Biochemist: The target is a DSBA oxidoreductase from Streptomyces: MGRADAPVVMIEYADFQCGYCGKFARDTEPELIKKYVEDGTLRIEWRNFPIFGEESEAAARAAWAAGRQGRFWEFHAAAYAQGAKEKGFGEDRLQALAREAGVADPGRFAEDLDSDAARQAVRKDQEEAYGLGATSTPSFLINGRPVAGAQPMETFTEAIEAAKQAAEGNGR

The starting nanobody, numbered sequentially, is: QVQLVESGGGLVQPRGSLRLSCAASGFTSYVGATSWYRQAPGKEREMVSTIRSVGGYTNYSDSVKGRFTISRDNAKNTVYLHMNSLKPEDTAVYYCNAMTKDESPWGQGTQVTVSS

Here is the predicted structure of the unmutated complex.
Amino acid sequence: MGRADAPVVMIEYADFQCGYCGKFARDTEPELIKKYVEDGTLRIEWRNFPIFGEESEAAARAAWAAGRQGRFWEFHAAAYAQGAKEKGFGEDRLQALAREAGVADPGRFAEDLDSDAARQAVRKDQEEAYGLGATSTPSFLINGRPVAGAQPMETFTEAIEAAKQAAEGNGR
Amino acid sequence: QVQLVESGGGLVQPRGSLRLSCAASGFTSYVGATSWYRQAPGKEREMVSTIRSVGGYTNYSDSVKGRFTISRDNAKNTVYLHMNSLKPEDTAVYYCNAMTKDESPWGQGTQVTVSS
Repeated sequence: MGRADAPVVMIEYADFQCGYCGKFARDTEPELIKKYVEDGTLRIEWRNFPIFGEESEAAARAAWAAGRQGRFWEFHAAAYAQGAKEKGFGEDRLQALAREAGVADPGRFAEDLDSDAARQAVRKDQEEAYGLGATSTPSFLINGRPVAGAQPMETFTEAIEAAKQAAEGNGR
Repeated sequence: QVQLVESGGGLVQPRGSLRLSCAASGFTSYVGATSWYRQAPGKEREMVSTIRSVGGYTNYSDSVKGRFTISRDNAKNTVYLHMNSLKPEDTAVYYCNAMTKDESPWGQGTQVTVSS
């Protein structure tokens, strides 16, 4: 989400069943989008980091499958909506979330969700998180600087502003 | 609600060994990861080691890598920290922490003292 050439990149490692991740997605992330993504400063990248078992892994594959049809961020918003995770991420729920996200081809979504390609994509993200030593969700990198947990808005604004300033200084 | 109880701390000589236990009870949701942290007097709490339930993946801080081993016994809902080659710098209160979907509870801590 955001411009490909944004000077600041935030990578988010998260699990769809994580309550802290859901709170971040509902409370803090929209404010960061409004303040920094919309003016071209920030690009947000997602990495699946399922740590709460099979339903977390299935939700991660479903998000990837929705992304195959251009609906990743809409799926992300539906999955983190207040009360959504309490309904679980069984197969019927994932189809309902994909429909809510506006996924056009539910048959293709179901195939992609259960594919080896989806499993490999999620495993690659998990291995990236493991390589960084992430211990919990959510975890973030802001231009390579780690931020652990769903910190207050000020922590993110300070990190983004510092990264923006450093990127402007290094533009030579 | 998950409750965590650490045990196995004590006084040990340098180069000695200890095994800490973190026993979980009151399980109502999946524990995604269990971590050991430590806090020496006047210092901030620092990560020591983590074990994840998915794949059993482990991680260690540089200060303990090669000396400490984390493991899990799923039948007992217990995570262990095997501490070998102990140094005076390892003296601290050791805490376990569990990451669940909605909370991240801590144990009460267990004291490890390595004589200088």

Structural biologist: All structures and binding effects here are predictions from modelled interfaces, not measurements.

Biochemist: What does D102M+E103Y+S104V do in the binder's CDR3?

Structural biologist: It is predicted to weaken binding greatly, with no reliable pose. D102 forms a salt bridge with target K85, which methionine cannot make, and S104 touches target Y20. Losing the charge pair may contribute, but the mutations aren't separated. The starting design remains the current lead.

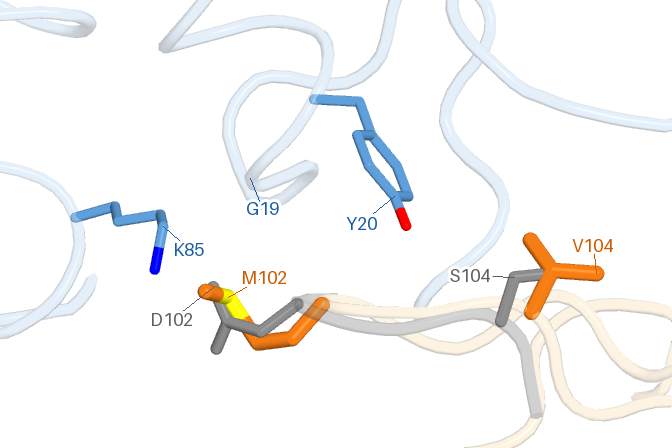
D102M and S104V near target Y20 and K85, with old side chains gray, new ones orange and target residues blue. Throughout, dashed lines are the polar contacts of just the one model drawn; the discussion ignores those that don't recur across predictions.

Biochemist: And M99F+K101Q, in the same loop?

Structural biologist: Predicted binding is about unchanged, so neither is kept. Phenylalanine retains methionine's contacts with target Y20, F52 and S136, adding I51 and T137. Glutamine loses lysine's hydrogen bond to target Q17, and framework M47 leaves target T135. Gains and losses may cancel.

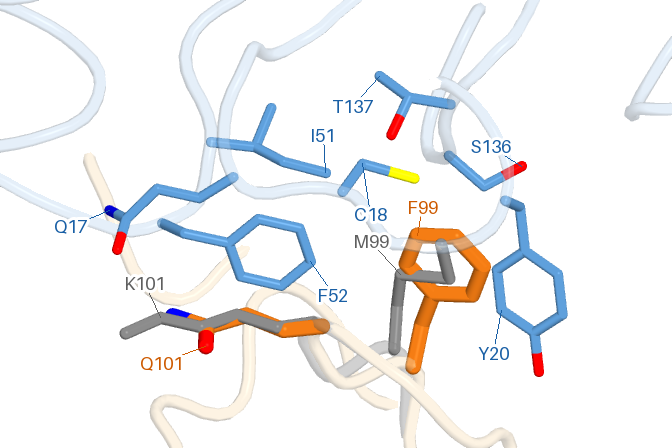
M99F and K101Q with target Q17, Y20, I51 and F52.

Biochemist: How about S35D+Y57F+E103D?

Structural biologist: That is computed to be highly unfavorable, with no dependable placement, and is dropped. It puts a charge at a position grazing target T135, removes the hydroxyl from a ring lying against target Y130, and shortens an acid near target Y20. No single cause stands out.

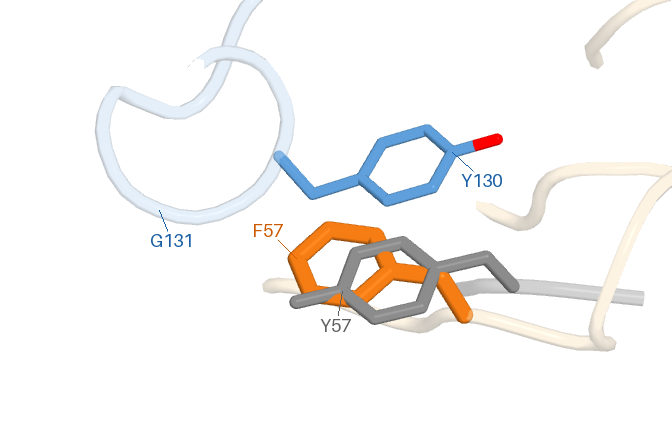
Y57F beside target Y130 and G131.

Biochemist: What about Y30S+M99F+S104E?

Structural biologist: This design is predicted to strengthen binding and becomes the current lead. F99 reaches target C18, I51 and T137 beyond methionine's contacts, plausibly suiting this largely nonpolar patch. S30 gives up most of tyrosine's contact with target F52, while E104 keeps the backbone hydrogen bond to target Y20 but packs less. The credit belongs to the combination.

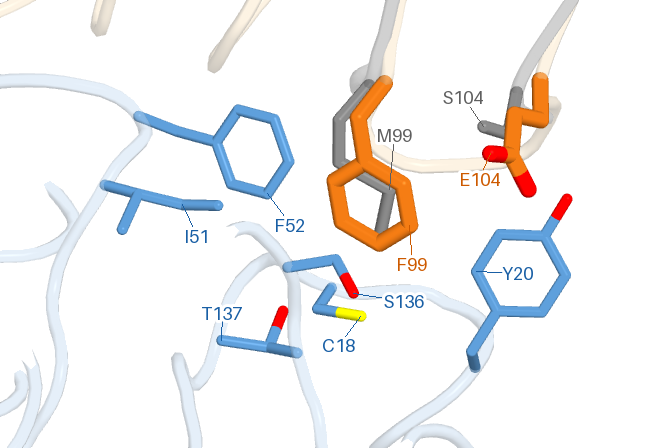
M99F and S104E with target C18, Y20, I51 and F52.

Biochemist: What happens with K101S alone?

Structural biologist: It is predicted to weaken binding, so lysine stays. Serine keeps the backbone hydrogen bond to target G19 and contact with target F52, but loses Q17, probably for lack of reach. Binder E104 also loses its bond to target Y20.

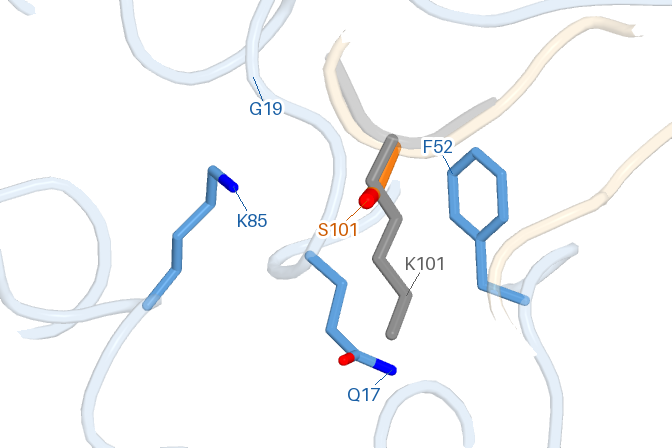
K101S near target Q17, G19 and F52.

Biochemist: And F99E+D102E?

Structural biologist: The pair is computed to be very unfavorable and is discarded, its pose uncertain. Burying a carboxylate where the ring meets target I51 and F52 would probably be costly, though the longer acid facing target K85 could also matter.

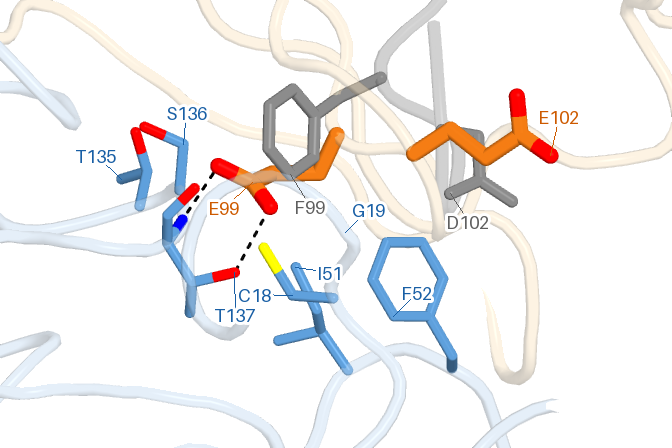
F99E and D102E with target C18, I51 and F52.

Biochemist: What does Y57H do in CDR2?

Structural biologist: It is computed to be roughly neutral and isn't adopted. Histidine still lies against target Y130 but lacks the hydrogen bond tyrosine makes to that residue's backbone in the current lead, suggesting the bond is dispensable.

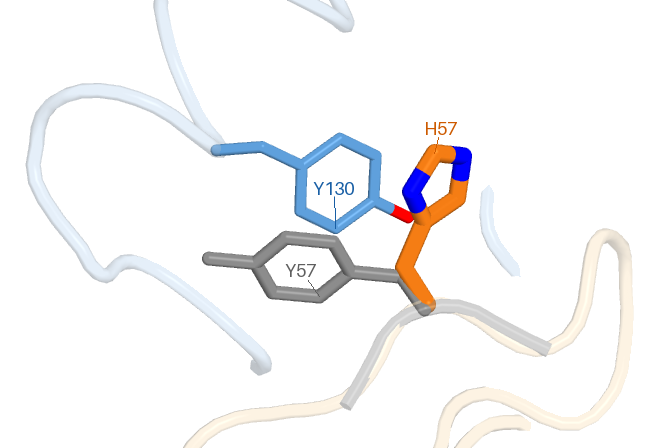
Y57H beside target Y130.

Biochemist: How does G32K+E103Y fare?

Structural biologist: It is predicted to weaken binding sharply and is set aside, with no trustworthy pose. G32 in CDR1 skims target I51 and F52, where a long, charged side chain may not fit. Tyrosine also replaces an acid at the edge of target Y20, so the cause is unresolved.

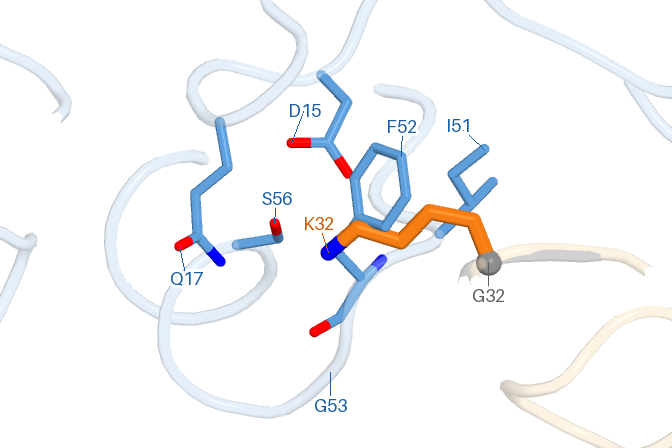
G32K laid onto the earlier design's pose, near target I51 and F52.

Biochemist: And R52T+K101Y?

Structural biologist: That is computed to be strongly unfavorable, without a credible pose, so the current lead stands. Binder R52 lies against target F49 and Y130 and hydrogen-bonds to the backbone of A134. Threonine may be too short to replace it, and tyrosine may crowd lysine's place by target Q17.

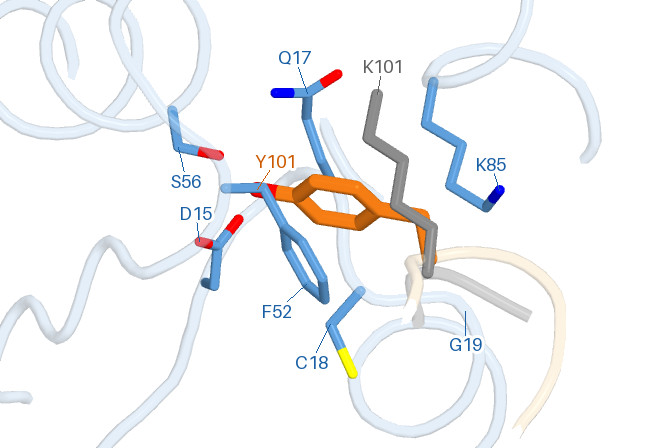
K101Y laid onto the earlier design's pose, near target Q17, G19 and F52.

Biochemist: What about A33V+K101Q?

Structural biologist: This is computed to be favorable and becomes the current lead. Valine keeps alanine's light touch on target T135 and adds one on I51. Glutamine gives up the hydrogen bond to target Q17 but still rests against Q17 and F52 and bonds to G19 through its backbone. Removing a positive charge near target K85 might help, but these small contact changes don't settle it.

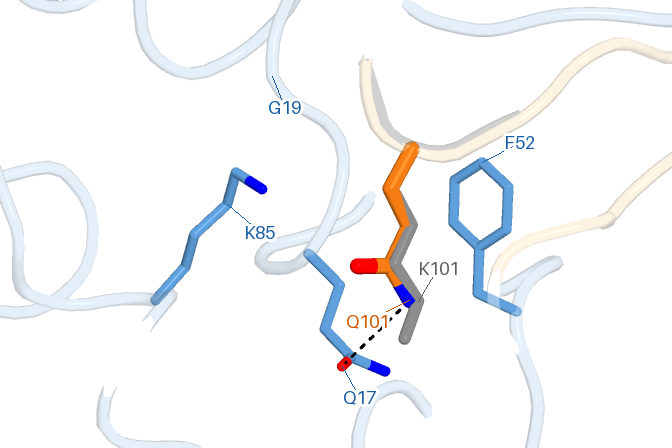
K101Q with target Q17, G19, F52 and K85.

Biochemist: And G32W+E103W?

Structural biologist: The pair is predicted to weaken binding severely and is dropped, with no clear placement. Both original residues only brush the target, at I51 and F52 and at Y20 respectively. A light contact need not mean there is room for tryptophan.

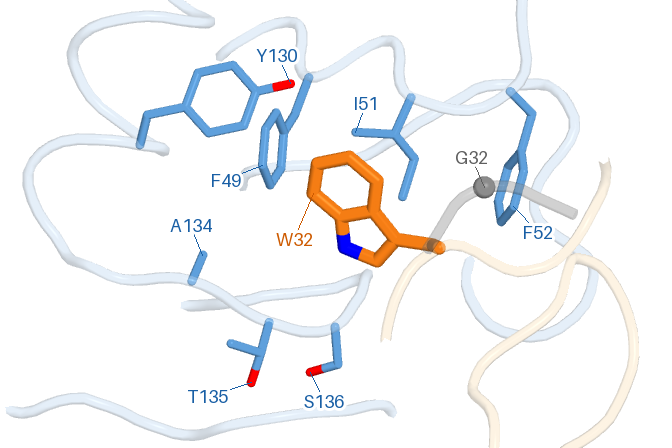
G32W near target F49, I51 and F52.

Biochemist: What does Y57K+D102S do?

Structural biologist: It is computed to be unfavorable and isn't kept. Lysine still lies against target Y130, but serine loses the salt bridge to target K85 and only grazes Y20. That loss is a plausible cause, though replacing the ring may also cost something.

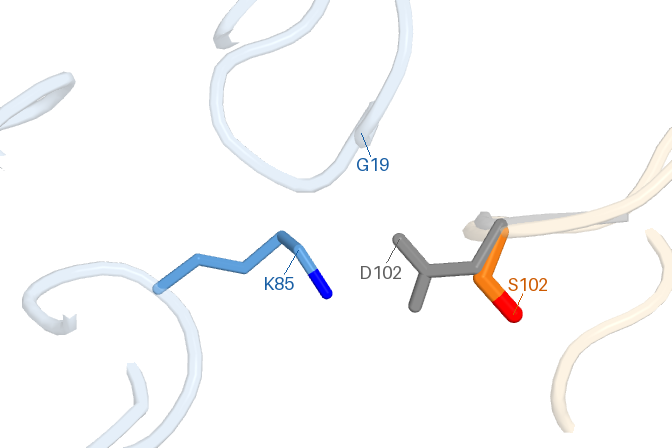
D102S near target G19 and K85.

Biochemist: How about S30H+F99E?

Structural biologist: Again the design is predicted to weaken binding greatly, lacks a reliable pose and is discarded. Histidine enlarges a residue at the fringe of target F52. F99E is shared with an earlier large loss, supporting the inference that its patch disfavors charge.

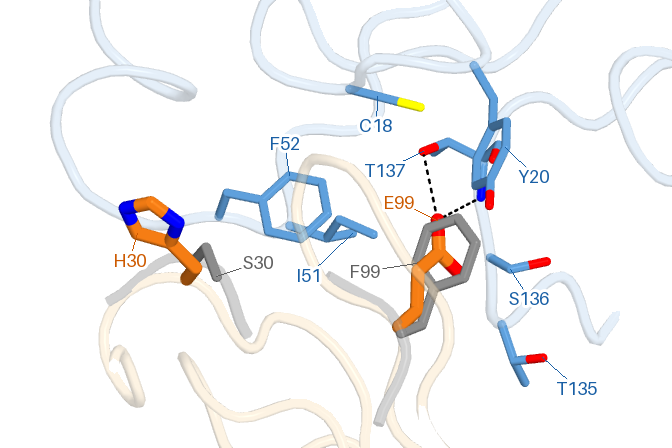
F99E and S30H with target Y20, I51 and F52.

Biochemist: And V31T+V33T+Q101V?

Structural biologist: That is computed to be highly unfavorable, so the current lead stands. T31 still brushes target F52, T33 gains a hydrogen bond to the backbone of target T135, and V101 keeps glutamine's contacts. Binder R52 switches its hydrogen bond from target A134 to Y130. The contacts don't explain so large a loss.

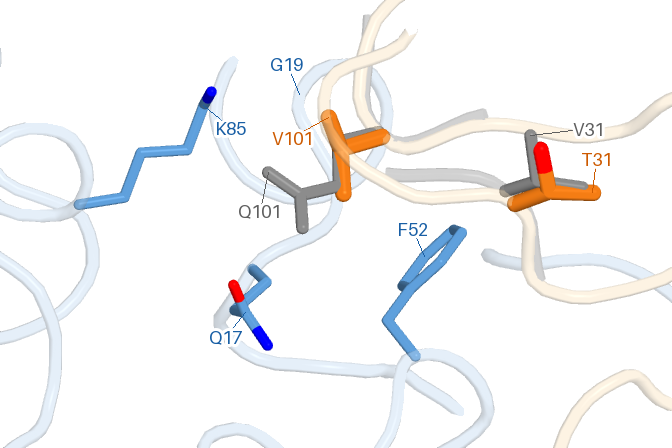
Q101V and V31T near target Q17, G19 and F52.

Biochemist: What happens with R52F alone?

Structural biologist: It is predicted to strengthen binding greatly and becomes the current lead. The ring keeps arginine's contacts with target F49 and Y130 and adds I51 and T135, while binder V54 now meets I51 too. The hydrogen bond to target A134 is lost, so this hydrophobic site apparently prefers aromatic packing to a charged donor.

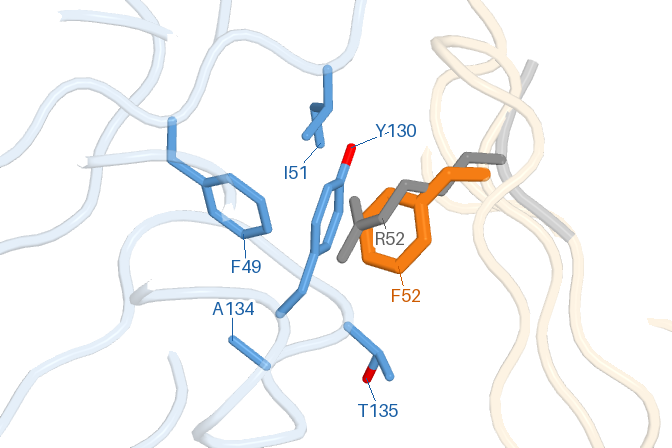
R52F among target F49, I51, Y130 and T135.

Biochemist: And S30E+V33I+N59G?

Structural biologist: It is computed to be very unfavorable, with an uncertain pose, and is dropped. It adds charge near target F52, enlarges the valine now resting against target T135, and removes a side chain skimming target G133. Any of these could contribute.

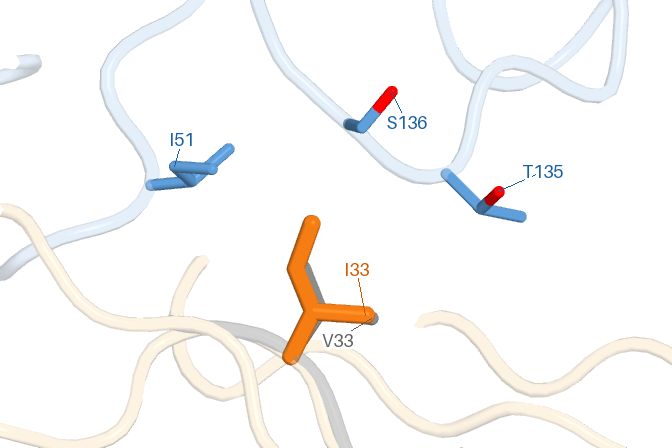
V33I laid onto the earlier design's pose, near target I51, T135 and S136.

Biochemist: What about V33L?

Structural biologist: Predicted binding is essentially the same, and valine stays. Leucine also sits against target T135. Binder T50 loses its contact there, while binder D102 gains a backbone hydrogen bond to target Y20. The extra bulk seems tolerated without benefit.

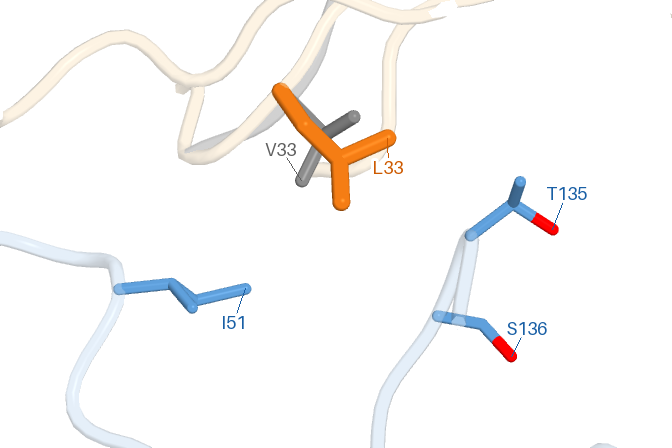
V33L with target I51, T135 and S136.

Biochemist: And G32T+N59L+F99Y?

Structural biologist: This design is predicted to weaken binding sharply, has no dependable pose and isn't kept. Threonine may crowd glycine's spot by target I51 and F52, leucine replaces a polar group near target G133, and tyrosine brings a hydroxyl into F99's patch. Their effects can't be separated.

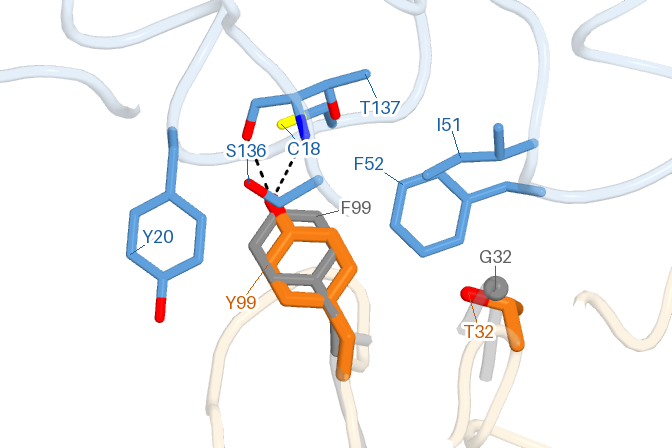
F99Y and G32T with target C18, Y20, I51 and F52.

Biochemist: Which design is best overall?

Structural biologist: The one carrying Y30S+A33V+R52F+M99F+K101Q+S104E, predicted to bind far more strongly than the start, with a confidently modelled interface: QVQLVESGGGLVQPRGSLRLSCAASGFTSSVGVTSWYRQAPGKEREMVSTIFSVGGYTNYSDSVKGRFTISRDNAKNTVYLHMNSLKPEDTAVYYCNAFTQDEEPWGQGTQVTVSS

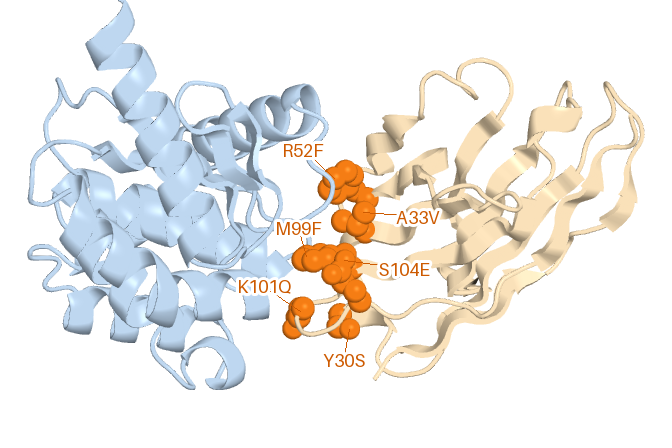
The final complex, with the target pale blue, the binder pale orange and side chains that differ from the start as orange spheres.

Biochemist: So what does this target want from a binder?

Structural biologist: The predictions favor phenylalanines on either side of target I51. The one at binder position 52, against target F49, Y130 and T135, has the clearest support. The one at 99, against target C18, Y20 and F52, improves the design only alongside other mutations.

Around them, the predictions favor valine or leucine at binder position 33 against target T135, tyrosine or histidine at 57 against Y130, and aspartate at 102 paired with K85. At 101, glutamine or lysine reaches target Q17 while the backbone bonds to G19.

They disfavor serine at 101 and, on evidence from combined mutations only, an acid at 99 and replacing G32 or E103. An added hydrogen bond is no guarantee of improvement, and the largest predicted gain trades one for nonpolar contact.